User: The target is a type II toxin-antitoxin system HicA family toxin from Acinetobacter.

Target sequence: MFISETNKEFKDMNISNNRTIDRAAKALIKEGWTYRQSKGGHVVLKDPKTGFSLPAPVSPSCHRAEKNWLSAVKKIRQGVRP

Starting minibinder: QKREERKARLLRLFNKLKHKASQSGNDEDDILEYWVDFFIDEIEENEDGEEADEEDVMELFNNYGDYFDEAALELLKEILAELEKQQ

Structure prediction before any mutation:
């Protein structure tokens, strides 16, 4: 079940060990994105405006993973869904 | 249990799905390809962790199913069936 920022506990969560992703994910939740925590412990974020969702990697292996995540966030914000 | 065999079957299915997602070149496929790469990375990098989470695969099916062709949807169904066998 996706949860909104009204659950203030998201601010204390460690969404990702990658600092850039962690800060960006929390900013998205503050902007109105919802989130859920999966059974495996990672967080899935959802843009309520477009309906697209995206998992946040807990321990991304390289800087490419960070870049790819941020690029996917940008595409979701642009409303790529037809 | 035969976790290594199960992981190998899942990786094979996800890699087939990745090939399908990458063939179209559409912007929506970049998001789908990110999800598939995420699953592959979790399976490959996780020595003692869980395989793909069925809820996350259902999310891909429910939210992005309209962007898959029939063959890709069958791959998703095979993945879900494999995850249900993890009991």
């Amino acid at each position: 079940m996706f949860i909104s920022e009204t659950n203030k506990e998201f601010k204390d969560m460690n969404i990702s060990n990658n600092r850039t992703i962690d800060r960006a994910a929390k900013a998205l939740i503050k902007e109105g994105w919802t989130y859920r925590q999966s059974k495996g412990g990672h967080v899935v974020l959802k843009d309520p405006k477009t309906g697209f969702s995206l998992p946040a990697p807990v321990s991304p292996s390289c800087h490419r993973a960070e870049k790819n995540w941020l690029s996917a966030v940008k595409k979701i914000r642009q409303g790529v869904r037809p | 249990q035969k976790r290594e065999e199960r992981k190998a079957r899942l990786l094979r299915l996800f890699n087939k799905l990745k090939h399908k997602a990458s063939q179209s070149g559409n912007d929506e496929d970049d998001i789908l390809e990110y999800w598939v790469d995420f699953f592959i990375d979790e399976i490959e990098e996780n020595e003692d962790g869980e395989e793909a989470d069925e809820e996350d695969v259902m999310e891909l099916f429910n939210n992005y199913g309209d962007y898959f062709d029939e063959a890709a949807l069958e791959l998703l169904k095979e993945i879900l069936a494999e995850l249900e066998k993890q009991q």

All structures and effects on binding here are computed predictions, not measurements.

What does Y34V do in the binder's second helix?

Reply: It is predicted to improve binding and gives the new working design. Valine keeps tyrosine's packing against target P55, N68 and W69 while giving up L54, so a compact hydrophobic group seems sufficient. Binder E33 also gains a salt bridge to target R64.

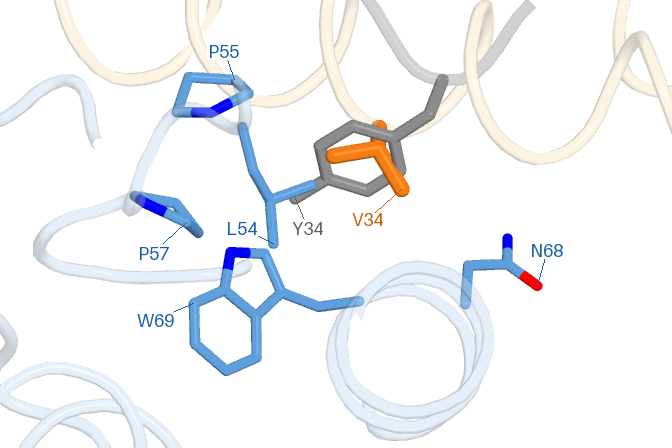
Y34V near target L54, P55, N68 and W69, with the old side chain gray, the new one orange and target residues blue. In every panel, a dashed line is a polar contact in that particular model; only those that persist from model to model count as bonds in the text.

User: What about Q1S at the N-terminus with I31A in helix 2?

Reply: Predicted affinity increases greatly, and both are kept. Position 1 makes no lasting contact, and alanine, like isoleucine, touches target P82. Binder D30 gains contacts with target S71, A72 and K75, perhaps because its smaller neighbor lets the helix settle, though neither substitution is tested alone.

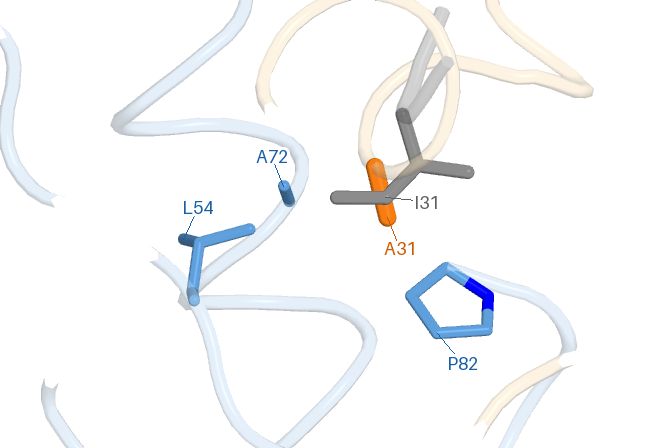
I31A beside target L54, A72 and P82.

User: And F38Q with E42M, further along that helix?

Reply: The pair is computed to be strongly unfavorable. Glutamine loses phenylalanine's packing against target S38, and methionine cannot replace glutamate's hydrogen bonds to target S38, G40 and H42.

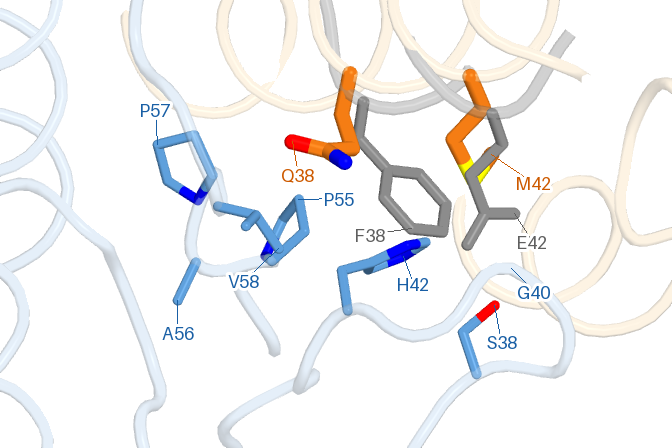
F38Q and E42M near target S38, G40, H42 and P55.

User: How does a trial of E28L, A31I, W35L and E45L fare?

Reply: Predicted affinity decreases. Tryptophan spans target V44, S53, L54 and P55 and hydrogen-bonds to the S53 backbone, whereas leucine reaches only P55. That loss may outweigh the new packing by binder L28 and I31.

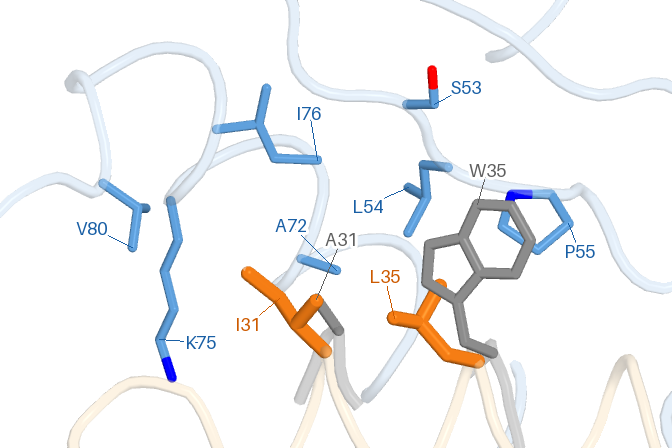
W35L and A31I with target S53, P55, A72 and K75.

User: What does F38S do alone?

Reply: It is predicted to impair binding. Serine retains contact with target P55 but seems too small to cover target S38 and H42 as the ring does.

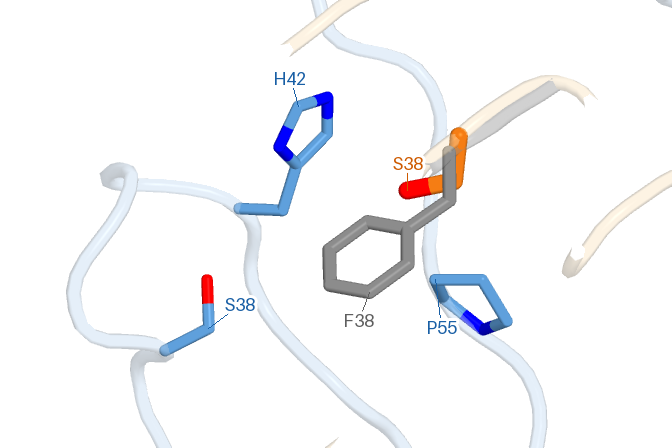
F38S beside target S38, H42 and P55.

User: And E33R with Y64Q in helix 3?

Reply: Together they are computed to be unfavorable. Reversing the charge at 33 removes the salt bridge to target R64 and the hydrogen bond to N68. Binder Q64 preserves tyrosine's contacts with target F52 and S53 but loses P82.

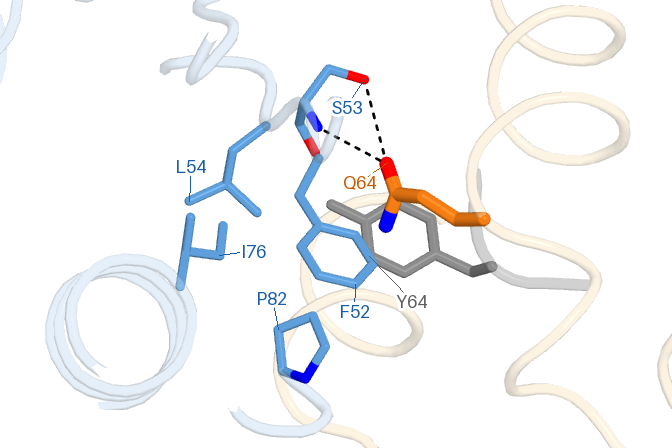
Y64Q near target F52, S53 and P82.

User: What happens with S22M, D27P, E28Y and E45N?

Reply: Predicted affinity increases, and all four enter the working design. In the loop, where glutamate only grazes the target, binder Y28 lies against target F52, K75 and V80 and hydrogen-bonds to the backbone of the latter two. Binder M22 in helix 1 meets target R64. Binder P27 keeps a backbone hydrogen bond to target K75 without aspartate's salt bridge, and binder N45 makes no stable contact. Tyrosine is a plausible contributor, but its share is not isolated.

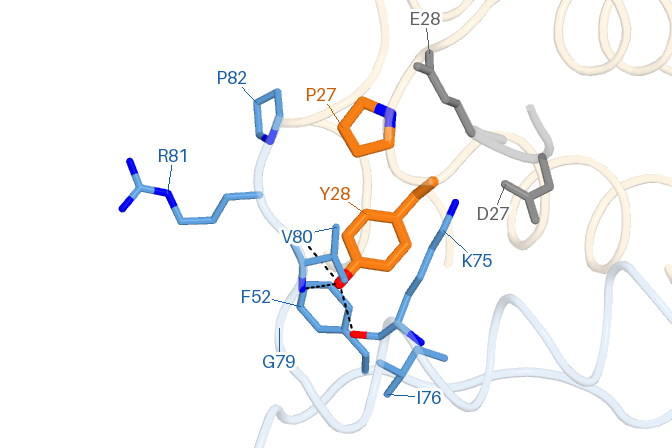
E28Y and D27P near target F52, K75 and V80, with the old binder overlaid on the new pose.

User: What about E33H with E59N in helix 3?

Reply: They are predicted to impair binding severely. Histidine loses the salt bridge to target R64, while asparagine loses the one to target R36, along with contacts to F2 and S53. Acidic side chains probably suit these arginines better.

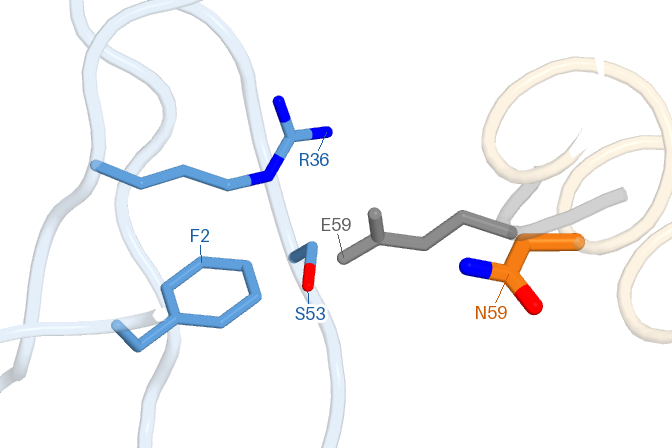
E59N with target F2, R36 and S53.

User: How does W35F compare?

Reply: Predicted affinity decreases. Phenylalanine still covers target S53, L54 and P55, but it misses V44 and lacks the indole NH that bonds to the S53 backbone. Both reach and hydrogen bonding may matter.

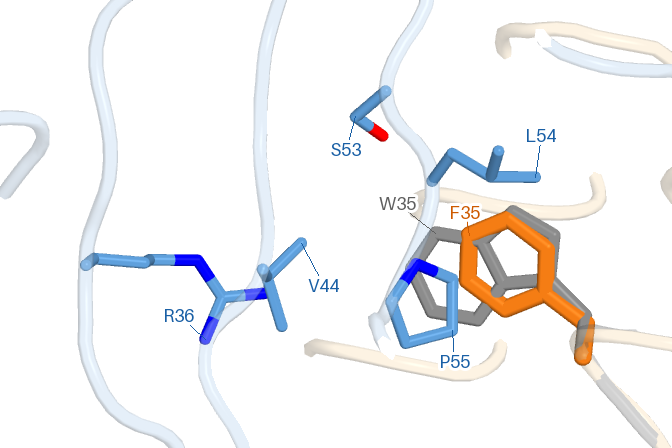
W35F against target V44, S53, L54 and P55.

User: And D30A, V34T, D56Q and Y67H?

Reply: This set is computed to be highly unfavorable. Alanine gives up aspartate's bonds to target S71 and K75, and the more polar threonine loses target N68 and W69. Binder Q56 trades a salt bridge with target R36 for a hydrogen bond, and position 67 moves from target F52 and P82 to R81.

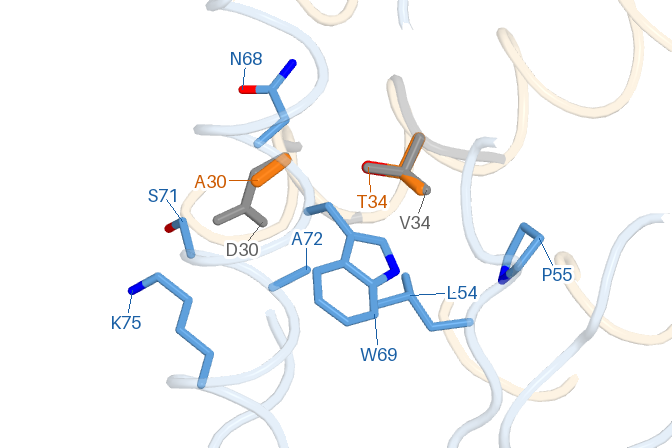
V34T and D30A near target P55, N68, W69, S71 and K75.

User: What follows from A31I, E33R, F38S and E59D?

Reply: Predicted affinity decreases sharply. Isoleucine adds packing against target A72 and I76, but arginine loses target R64 and serine loses target S38 and H42. The shorter aspartate still pairs with target R36 without reaching F2 or S53.

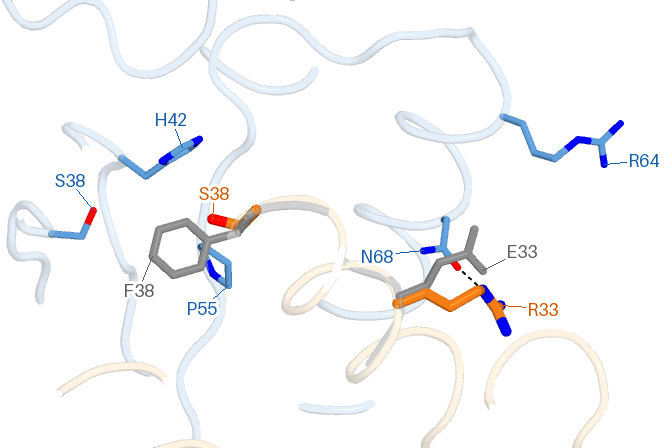
F38S and E33R with target S38, H42, R64 and N68.

User: What if Y28K accompanies W35F?

Reply: The combination is predicted to impair binding. Lysine only brushes target K75 and P82, giving up tyrosine's packing and hydrogen bonds, and phenylalanine again lacks the bond to target S53.

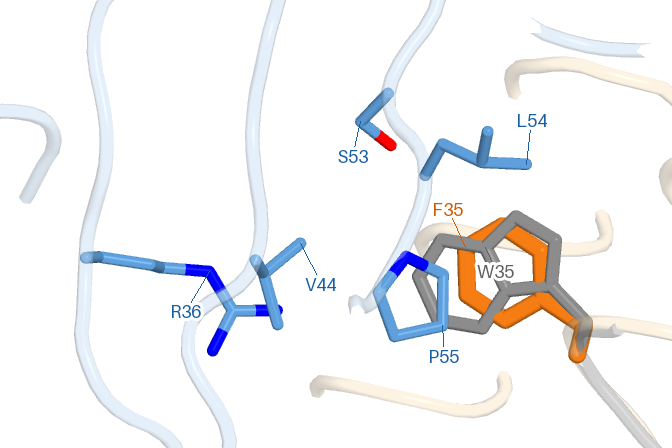
W35F near target V44, S53 and P55.

User: How about A31L, V34K, E42M and Y67R?

Reply: They are computed to be very unfavorable. Lysine puts a charge at a largely hydrophobic site and loses target L54, P55 and W69. Methionine drops the hydrogen bonds to target S38 and G40, and arginine leaves target F52, although leucine gains packing against A72 and I76. The binder also shifts position, which blurs individual effects.

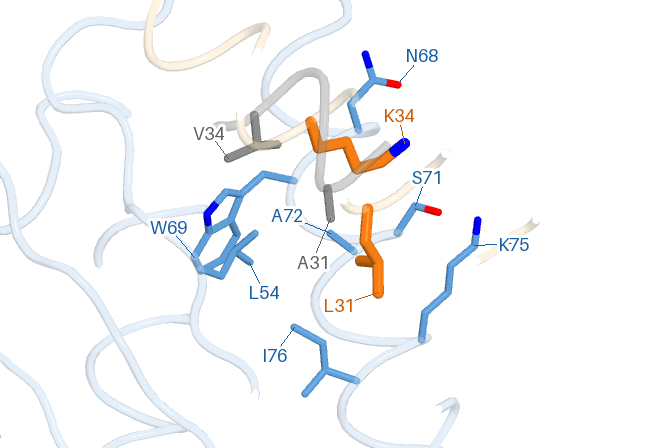
V34K and A31L among target L54, N68, W69, A72 and I76.

User: What does N46A do, in the loop after helix 2?

Reply: Predicted affinity is essentially unchanged, and the working design keeps asparagine. Neither side chain engages the target consistently.

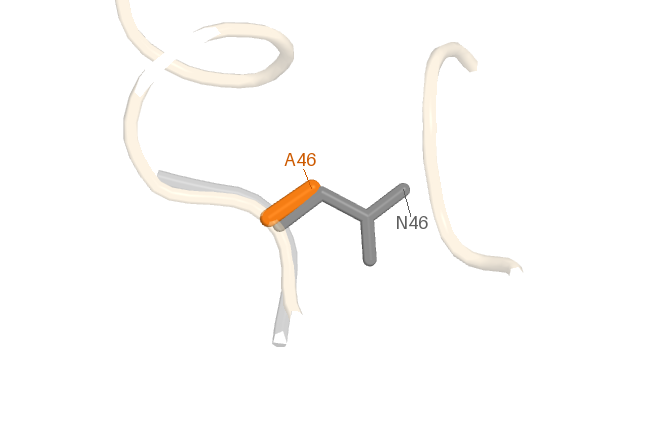
N46A, with no target residue close enough to draw.

User: And W35M with N63V in helix 3?

Reply: Predicted affinity decreases greatly. Methionine keeps only target P55, and valine touches target F52 but cannot make asparagine's hydrogen bonds to S53. Both positions thus lose their polar hold on the same strand.

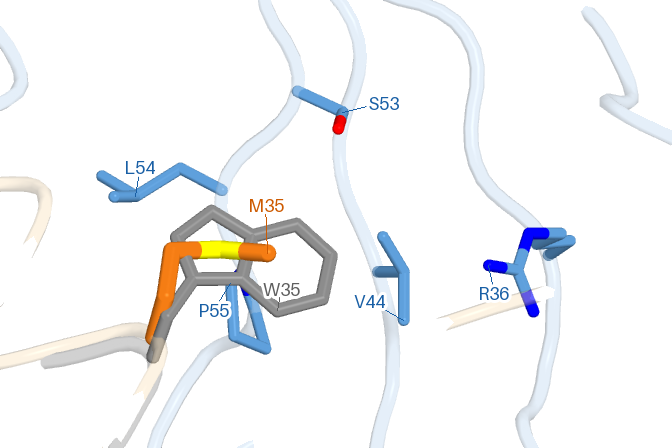
W35M beside target V44, S53, L54 and P55.

User: How do Y28W, E33Q, E50K and E59S fare?

Reply: They are computed to be unfavorable. Tryptophan adds packing against target I76 but lacks tyrosine's hydrogen bonds to the target backbone. The other substitutions remove salt bridges to target R64, K39 and R36, respectively.

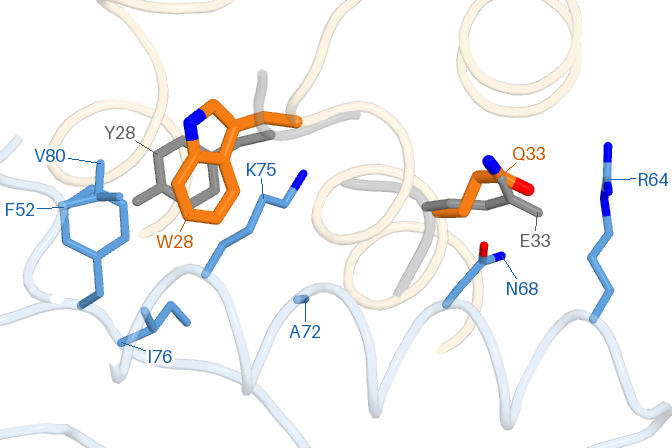
Y28W and E33Q near target F52, R64, N68, I76 and V80.

User: What about E42F alone?

Reply: It is predicted to impair binding substantially. Glutamate hydrogen-bonds to target S38 and the G40 backbone, whereas phenylalanine finds no lasting contact, presumably because this loop calls for a polar partner.

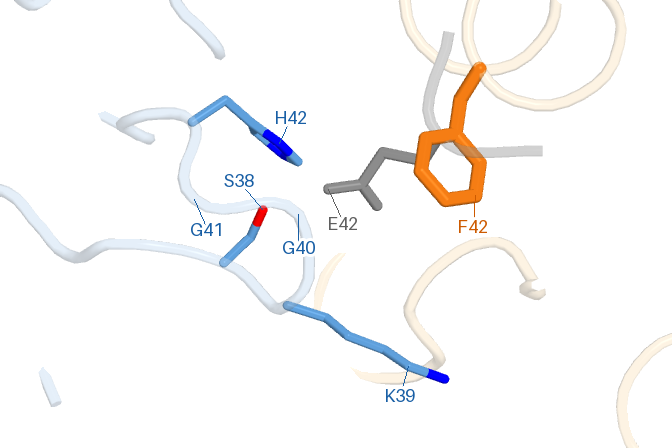
E42F by target S38, G40 and H42.

User: And F38I?

Reply: Predicted affinity decreases steeply. Isoleucine keeps target H42 and P55 but exchanges S38 for P57, and distant contacts with target R64, S71 and K75 also loosen. Given the serine result too, the flat ring seems to supply more than hydrophobicity.

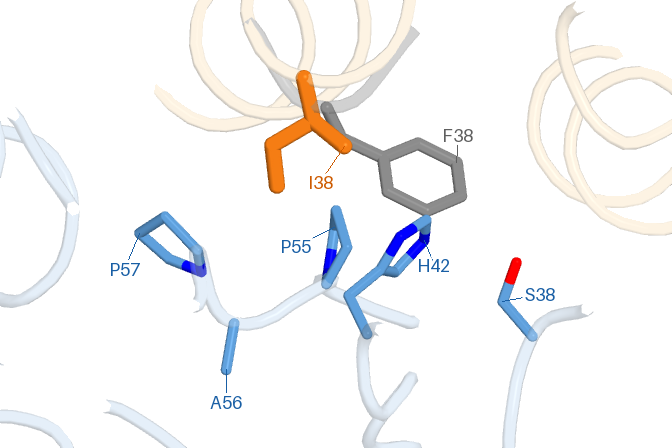
F38I with target S38, H42, P55 and P57.

User: What does E42A do?

Reply: It is computed to be unfavorable. Alanine loses the hydrogen bonds to target S38 and G40 without adding bulk. This suggests that the bonds themselves matter, and that phenylalanine's size may carry a further cost.

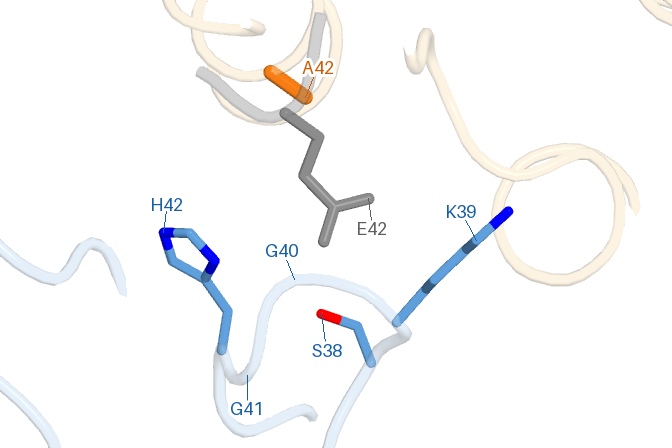
E42A near target S38, G40 and H42.

User: Which design is best overall, and what does this target want from a binder?

Reply: The best carries Q1S, S22M, D27P, E28Y, I31A, Y34V and E45N, and is predicted to bind far better than the start, with a confidently modelled interface.

Final sequence: SKREERKARLLRLFNKLKHKAMQSGNPYDDALEVWVDFFIDEIENNEDGEEADEEDVMELFNNYGDYFDEAALELLKEILAELEKQQ

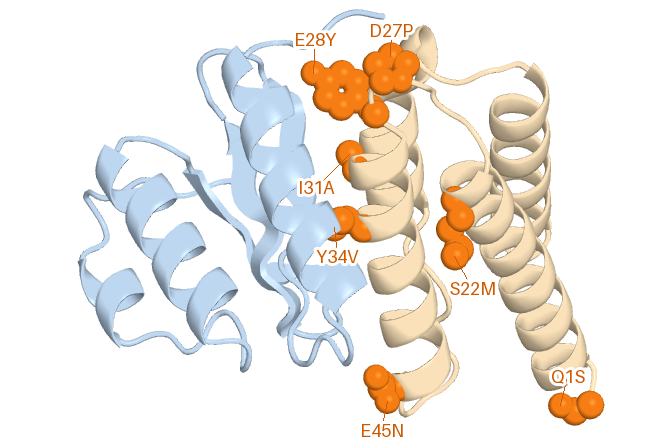
The final complex, with the target pale blue, the binder pale orange and side chains that differ from the start as orange spheres.

The predictions favor an interface centered on binder helix 2, where single substitutions give the clearest evidence. Position 34 suits a compact hydrophobic residue, and 35 a tryptophan that covers the target strand and bonds to its S53 backbone. Position 38 suits phenylalanine against target S38, H42 and P55, and 42 a glutamate that bonds to target S38 and G40.

Combined substitutions suggest, less directly, that the predictions also favor acids facing the target's basic residues: binder D30 with target K75, E33 with R64, E50 with K39, and D56 and E59 with R36. They likewise support tyrosine at binder position 28, a small residue at 31 and a hydrogen-bonding asparagine at 63. For predicted affinity, avoid shrinking the aromatics at 35 and 38, making 42 nonpolar, or neutralizing or reversing those acidic contacts.